# Nanobody mutants against a leucine rich repeat variant

The target is a leucine rich repeat variant from Streptomycetaceae.

Target sequence: MEEQQPSTSAPTTGCDRSTGPDLRNGLQNDLRNDLRNDPWDDLMDQLLDDPSEEVRRAATLRTRDTAALWRAAEDVPAVRAAAAANPHAPADLLAELADDHDGDVRAAVVRNPACPPGLRHRVAAAHAQAPSPCTPKH

Starting nanobody (VHH), numbered sequentially along the chain: EVQLQESGGGLVQAGGSLRLSCAASGSIFDFYLMGWYRQAPGKQREVVAVIFKNGTTRYVDSVKGRFTISRDNAKNTVYLQMNSLKPEDTAVYYCNVELGPESPEEEWGKGTLVTVSS

The predicted pose of the binder on its target:
Amino acid sequence: MEEQQPSTSAPTTGCDRSTGPDLRNGLQNDLRNDLRNDPWDDLMDQLLDDPSEEVRRAATLRTRDTAALWRAAEDVPAVRAAAAANPHAPADLLAELADDHDGDVRAAVVRNPACPPGLRHRVAAAHAQAPSPCTPKH
Amino acid sequence: EVQLQESGGGLVQAGGSLRLSCAASGSIFDFYLMGWYRQAPGKQREVVAVIFKNGTTRYVDSVKGRFTISRDNAKNTVYLQMNSLKPEDTAVYYCNVELGPESPEEEWGKGTLVTVSS
Repeated sequence: MEEQQPSTSAPTTGCDRSTGPDLRNGLQNDLRNDLRNDPWDDLMDQLLDDPSEEVRRAATLRTRDTAALWRAAEDVPAVRAAAAANPHAPADLLAELADDHDGDVRAAVVRNPACPPGLRHRVAAAHAQAPSPCTPKH
Repeated sequence: EVQLQESGGGLVQAGGSLRLSCAASGSIFDFYLMGWYRQAPGKQREVVAVIFKNGTTRYVDSVKGRFTISRDNAKNTVYLQMNSLKPEDTAVYYCNVELGPESPEEEWGKGTLVTVSS
């Protein structure tokens, strides 16, 4: 099966802050950089902050760093979808992305094996209702 | 199924150069990411360099300025040009490919030994 990324000319912006407020995640990221257990450890921080969204997307699909996944949730849609597809995505991150404006992001949440069944059912129920740009879903 | 074939390893003097090749075989040539990794004796496998479909390259700090990753899409092959080799570069070098951004499949090569003598 051939998977081609749609080309985008939109400028990419890096995440400027994490929405995961646990300060231990920040400290754990610092200690993680000192503990090399993954073949990608030496490159991951560079890739997660790369100016190219294609590079950030690849890193986001691969990272185990939950603070980075929360930062990716504020990135462009392709990177947000990668965070939603990541098998290490925490359930509260998936719940956040389940309400994403972009349909590809919401679809990635539903397809993620880590997605809690209750969340999957809520997203499916919301899809069954006709969307309205003037009337937000509640 | 994608098969990987590394080549180009060998014994070289410190300061010398080698060029590694990794040919991916099979019916699929459109890869998302290719990379080189190395495993020195007694150490974990670590990334050396990666190249993305869009041509972006990234290197670990220990090889920047000395190693260059490149690819030939028509041959479905990635290369690692290694210059100014040091004894610390001695390792088995492996390549890996990813076929798509939503595919978690990672295909490992069998490795090629690089020995850098002082």

All structures and binding outcomes described here are computed, and none has been measured.

## The CDR loops and the target's Leu47–Arg62 surface

With D30E, Y32L, F52D and E106L, the mutant comes out far behind its parent, the starting design, in the prediction. No reliable pose emerges. In the parent, Phe52 lies against the target's Leu47, Val55 and Ala58, a nonpolar patch that probably suits a charged aspartate poorly. Leucines also cannot reproduce the hydrogen bond from Tyr32 to the backbone of target Glu54, or the salt bridge from Glu106 to target Arg62.

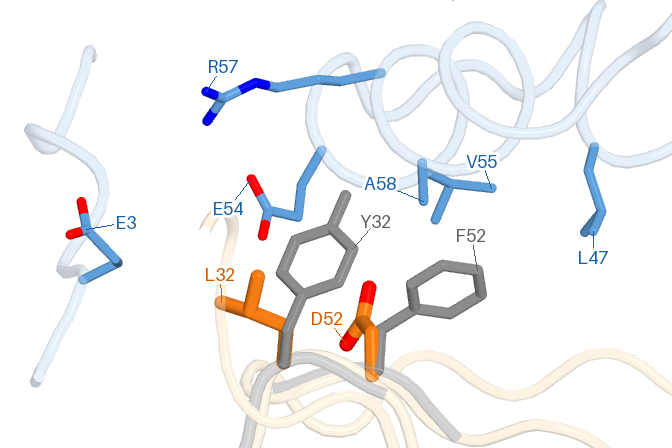
Y32L and F52D overlaid on the parent's pose near target Leu47, Glu54, Val55 and Ala58, with old side chains gray, new ones orange and target residues blue. Dashes in these pictures mark polar contacts in a single prediction; some don't hold up in repeat predictions, and the text doesn't count them.

The mutant carrying K53Y and P101G is expected to be a weaker binder, and its placement is uncertain. The parent's Lys53 has no steady contact and its Pro101 only grazes target Leu61, so lost contacts explain little. Glycine may loosen a CDR3 loop that proline holds in shape.

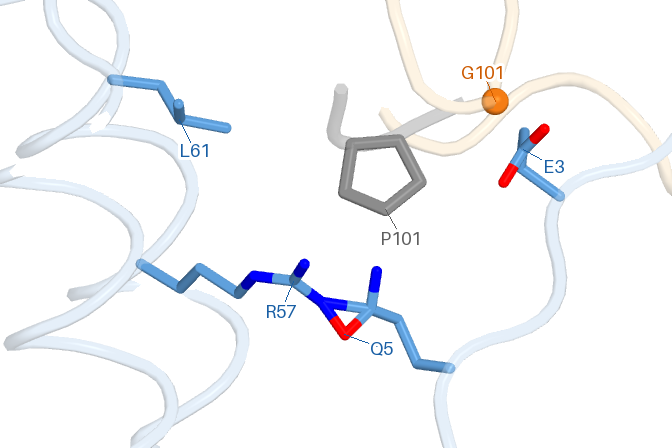
P101G overlaid on the parent's pose, with target Arg57 and Leu61.

D30Y, F52Y, N54H and R58Y together put the mutant far behind in the prediction, without a dependable pose. The parent's Arg58 rests against target Leu47 and pairs its charge with target Asp50, a salt bridge that tyrosine cannot form. The changes also bring a hydroxyl to the nonpolar patch and replace Asn54, which hydrogen-bonds to target Ser52.

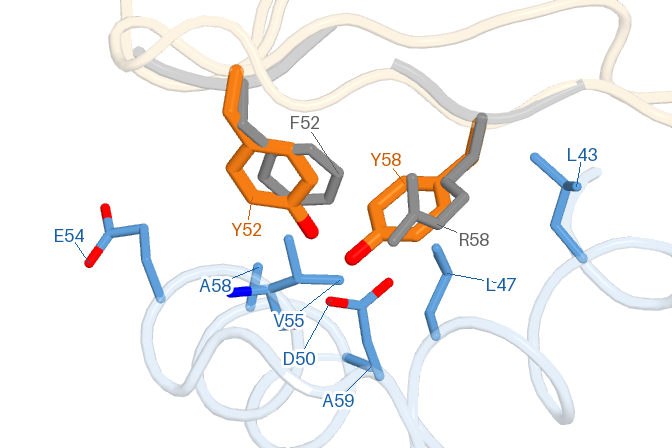
R58Y and F52Y overlaid on the parent's pose, with target Leu47, Asp50, Val55 and Ala58.

A much weaker binder is expected from F52S with G100T. The model cannot place this mutant with confidence. Serine is too small and polar to cover the target's Leu47, Val55 and Ala58 as the phenyl ring does. The parent's Gly100 has no steady contact, although threonine there could alter the loop's shape.

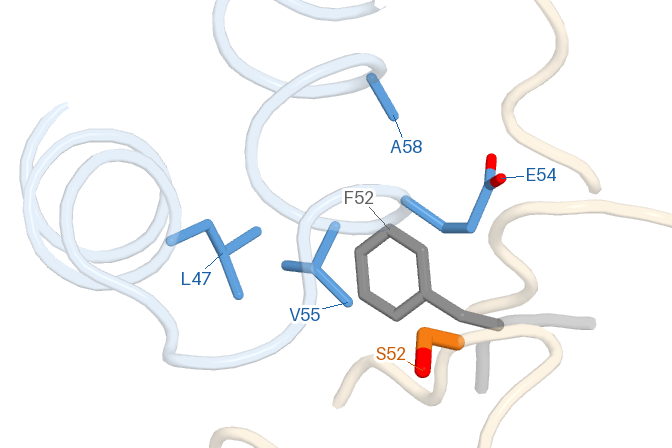
F52S with target Leu47, Glu54, Val55 and Ala58.

The combination of D30E, N54F, E98A and E102R comes out behind in the prediction, with no settled pose. In the parent, Glu98 pairs with target Arg62 and Glu102 with target Arg57. Removing one charge and reversing the other plausibly hurts beside these arginines, and phenylalanine cannot keep the side-chain hydrogen bond to target Ser52.

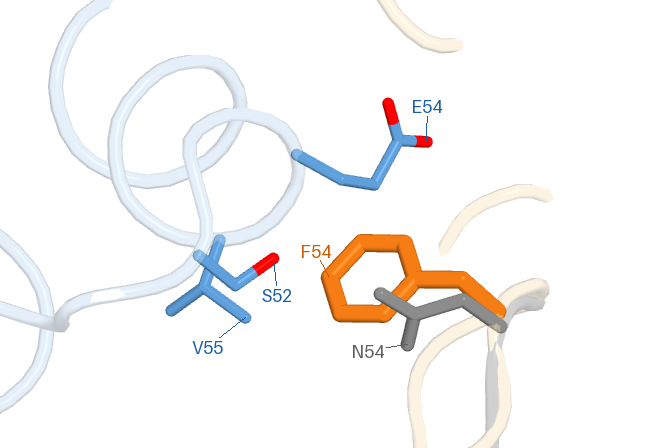
N54F overlaid on the parent's pose, with target Ser52, Glu54 and Val55.

D30S, Y32F, E102D and E106S leave the mutant level with the parent in the prediction. In a shifted pose, Phe32 lacks the tyrosine's hydrogen bond and only brushes target Glu54 and Arg57. The acid at binder position 102 switches from target Arg57 to Arg111, while Ser106 gives up the bridge to target Arg62. The binder's Val50 and Phe52 also lose contact with target Leu43 and Leu47, respectively. The contacts do not explain why these losses cost so little.

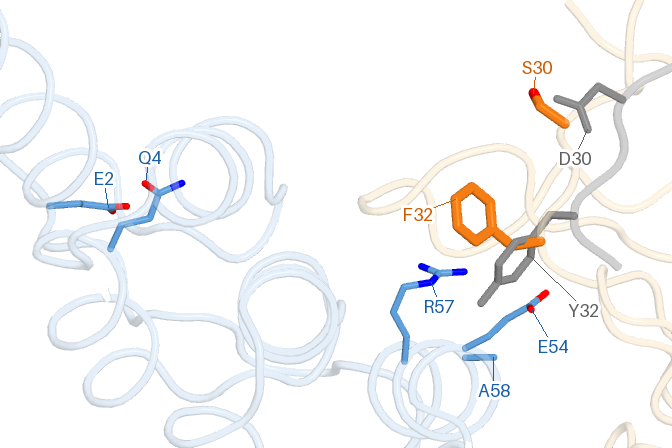
Y32F and D30S with target Glu54, Arg57 and Ala58.

The T56F and E98W mutant is expected to bind about as well as the parent. The pose moves, and Trp98 trades the salt bridge for packing against target Leu61 and Arg62, which may be an even exchange. The binder's Phe56 keeps the threonine's contact with target Val55 and also reaches target Ser52.

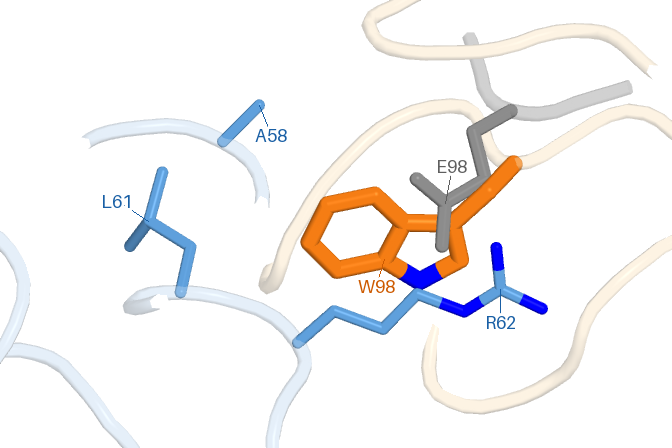
E98W with target Ala58, Leu61 and Arg62, the parent overlaid on the new pose.

D30T with Y59N comes out neither ahead nor behind in the prediction. Binder position 30 has no steady contact before or after, and position 59 stays at the fringe of target Leu43 and Gln46. Both appear peripheral, although a shift in pose loosens some packing by the binder's Tyr32 and Phe52.

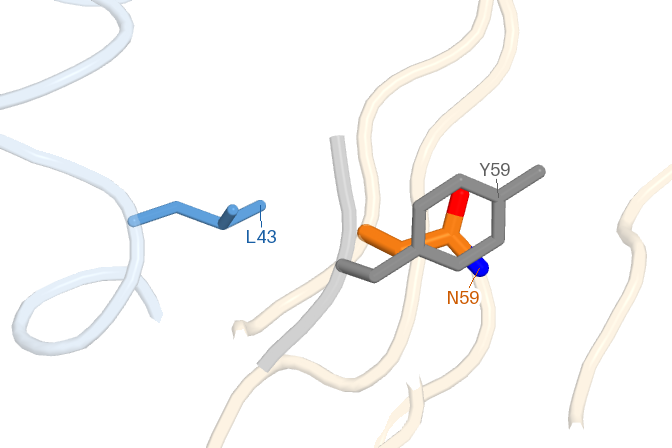
Y59N beside target Leu43.

The mutant with D30L, Y32W, G100W and P101S is expected to be a far weaker binder. Its position on the target is unresolved. The parent's Tyr32 fits against target Glu54 and Ala58, where tryptophan may be too bulky. Replacing the binder's Gly100 and Pro101 could also reshape CDR3.

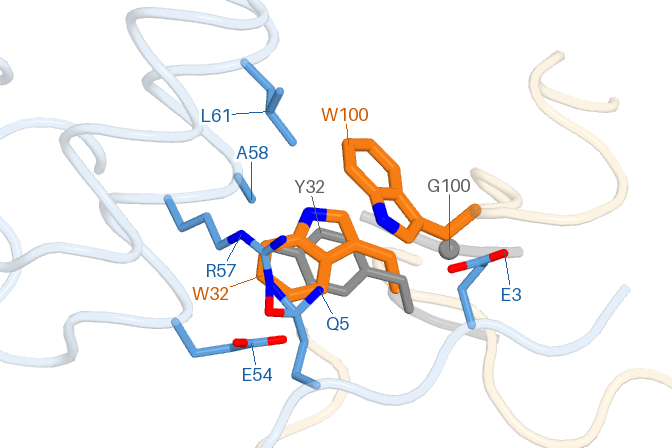
Y32W and G100W overlaid on the parent's pose, with target Glu54, Arg57, Ala58 and Leu61.

R58V and E98Y drop the mutant far behind in the prediction, leaving no trustworthy pose. Both remove salt bridges, to target Asp50 and Arg62 respectively. Because an aromatic residue at binder position 98 is tolerated alongside T56F, the loss of the long, positive Arg58 is the likelier cause, though it is not tested alone.

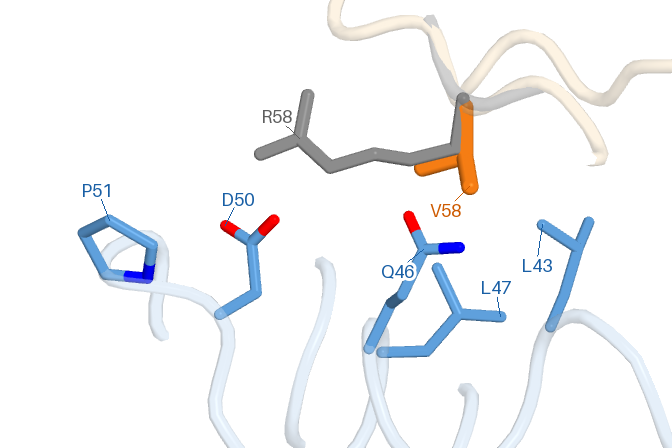
R58V overlaid on the parent's pose, with target Leu43, Leu47 and Asp50.

Expected binding is essentially unchanged by L33Y with Y59R. The parent's Leu33 lies against target Trp40, whereas Tyr33 meets target Ala58 in a shifted pose, and Arg59 remains marginal. The binder's Tyr32 moves its packing from target Glu54 to Arg57 and Leu61, and its Asn54 gains a backbone hydrogen bond to target Glu54. Gains and losses appear to balance.

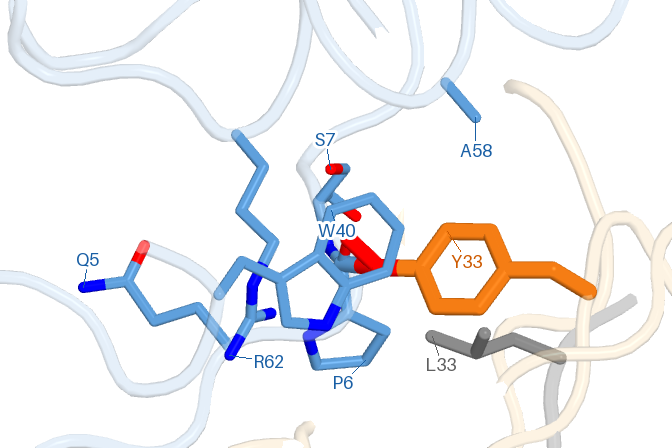
L33Y with target Trp40, Ala58 and Arg62.

Y32W paired with P101L is expected to give a weaker binder. No convincing pose is found. Tryptophan again replaces the tyrosine that hydrogen-bonds to target Glu54, and CDR3 again loses its proline, so crowding and loop flexibility remain possible causes that cannot be separated.

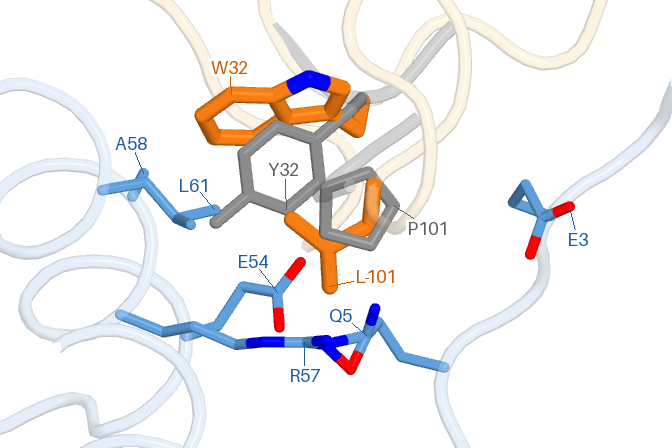
Y32W and P101L overlaid on the parent's pose, with target Glu54, Arg57, Ala58 and Leu61.

In the prediction, F52Y with N54I falls far behind, and the binding arrangement is undetermined. Isoleucine cannot replace the asparagine's hydrogen bond to target Ser52. Tyrosine keeps a ring at binder position 52, but its hydroxyl may be poorly accommodated among the target's Leu47, Val55 and Ala58.

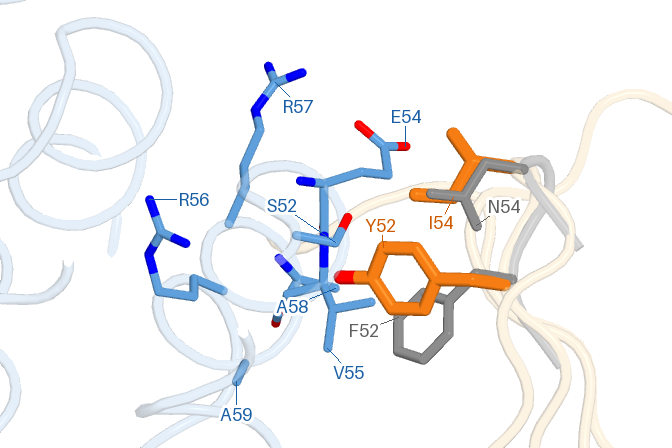
F52Y and N54I overlaid on the parent's pose, with target Ser52, Glu54, Val55 and Ala58.

The D30S and E106S mutant ties with the parent in the prediction. Neither serine holds a contact, so the bridge from Glu106 to target Arg62 appears dispensable. As the pose adjusts, the binder's Tyr32 packs against target Arg57 instead of Glu54, and its Lys53 gains a backbone hydrogen bond to target Glu54.

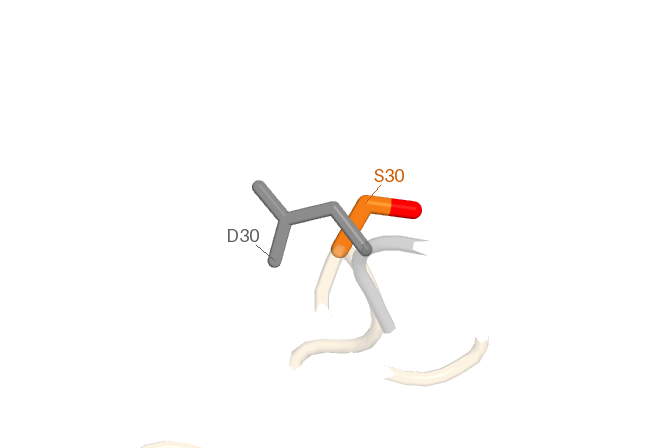
D30S, with the parent overlaid on the new pose and no target residue close enough to draw.

## The region of target Glu54, Arg57 and Arg111

With Y32K and N54D, the mutant comes out ahead in the prediction and becomes the new parent. Both replaced residues lose their hydrogen bonds: Lys32 only skims target Glu54 and Arg57, and the binder's Asp54 has no steady partner. The gain seems to come from a shifted pose, in which the binder's Glu98 forms a salt bridge with target Arg57 and its Pro101 makes a backbone hydrogen bond to the same arginine. The binder's Phe52 exchanges contact with target Leu47 for Glu54. Neither change can be credited alone.

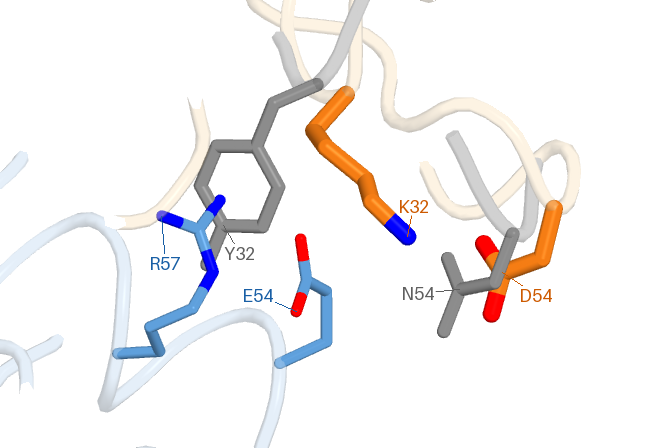
Y32K and N54D with target Glu54 and Arg57, the previous parent overlaid on the new pose.

Adding K32F and P101V to this parent is expected to produce a much weaker binder. The pose becomes uncertain. The parent's Lys32 has little contact to lose, but its Pro101 now both packs against target Arg57 and hydrogen-bonds to it. Valine may fail to hold the backbone in the shape these contacts need.

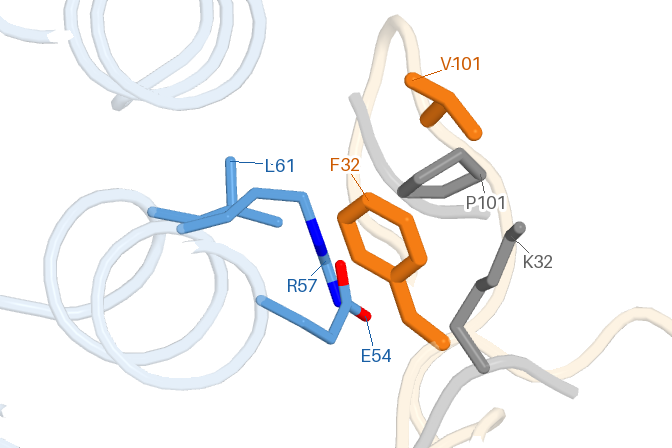
P101V and K32F overlaid on the parent's pose, with target Glu54, Arg57 and Leu61.

M34L with E102D comes out far behind in the prediction. The parent's Glu102 lies against target Ala81 and pairs with target Arg111, and the shorter aspartate keeps only the salt bridge. The binder's Pro101 also loses both its interactions with target Arg57. Binder position 34 has no steady target contact in either form, so any effect of leucine is probably indirect, through packing within the nanobody.

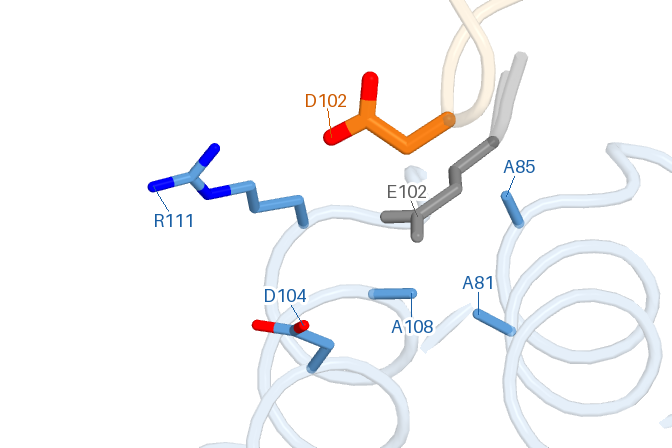
E102D with target Ala81, Ala85 and Arg111.

The mutant combining K32F, L33T, T57I and E102D is expected to be a much stronger binder, and it replaces the parent. Where the parent's Leu33 only grazes the target, Thr33 sits against target Trp40. The pose shifts and the framework engages: Tyr37 hydrogen-bonds to target Trp40, and Val47 makes a backbone hydrogen bond with target Pro39. This apparently outweighs bringing the binder's Glu46 near the like-charged target Asp42.

The binder's Asp102 keeps the bridge to target Arg111, its Phe32 remains marginal and its Ile57 has no steady contact. L33T offers the most direct explanation but is not isolated. The presence of K32F and E102D here suggests that P101V and M34L account for the two preceding setbacks, although the surrounding changes differ.

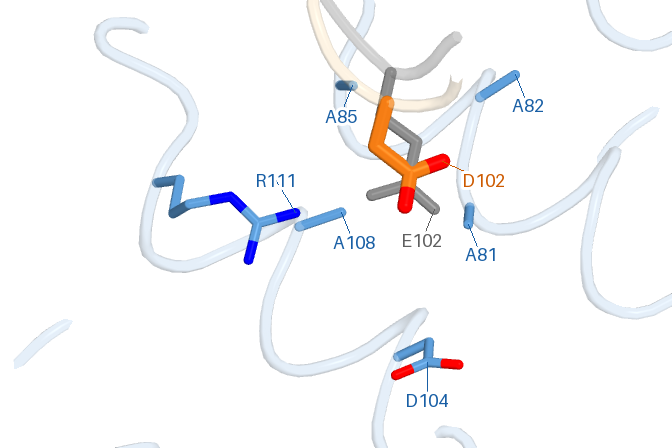
E102D with target Ala81, Ala82, Ala85 and Arg111.

## The whole interface

This last mutant is the best design overall. It differs from the start by Y32F, L33T, N54D, T57I and E102D, comes out far ahead of it in the prediction, and has a confidently modelled interface.

Final sequence: EVQLQESGGGLVQAGGSLRLSCAASGSIFDFFTMGWYRQAPGKQREVVAVIFKDGTIRYVDSVKGRFTISRDNAKNTVYLQMNSLKPEDTAVYYCNVELGPDSPEEEWGKGTLVTVSS

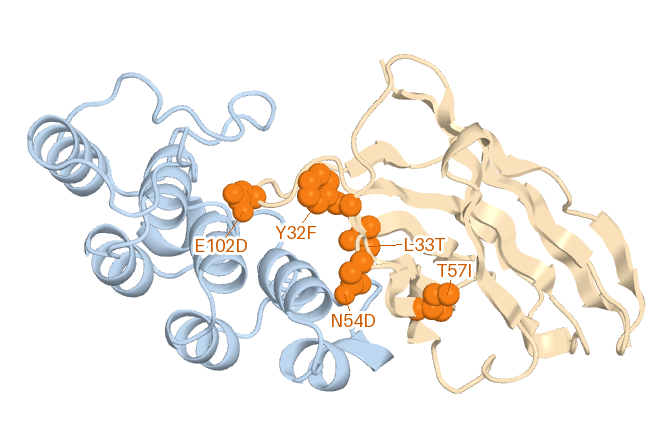
The final complex, with the target pale blue, the binder pale orange and side chains that differ from the start as orange spheres.

The predictions favor a largely nonpolar core around target Trp40, which the binder's Thr33, Tyr37, Val47, Val50 and Phe52 all contact. Tyr37 and the Val47 backbone add hydrogen bonds. Binder position 52 appears to need phenylalanine, whose ring also covers target Leu47, Val55 and Ala58. Every mutant with aspartate, serine or tyrosine there falls far behind, though always with other changes present.

Around this core, the predictions favor complementary charges. The binder's Arg58 pairs with target Asp50, while its acids at 98, 102 and 106 meet target Arg57, Arg111 and Arg62, respectively. The bridges from 98 and 106 appear replaceable in the starting design. Proline at binder position 101 supports the contact with target Arg57, and a small polar residue at 54, asparagine or aspartate, can hydrogen-bond to target Ser52. Binder positions 30 and 59 seem permissive.

On this evidence, drawn entirely from combined changes, the predictions favor keeping the binder's Phe52, Arg58, Pro101 and probably Met34. They argue against tryptophan at 32, bulky residues at 54 or 100, and a positive charge at 102.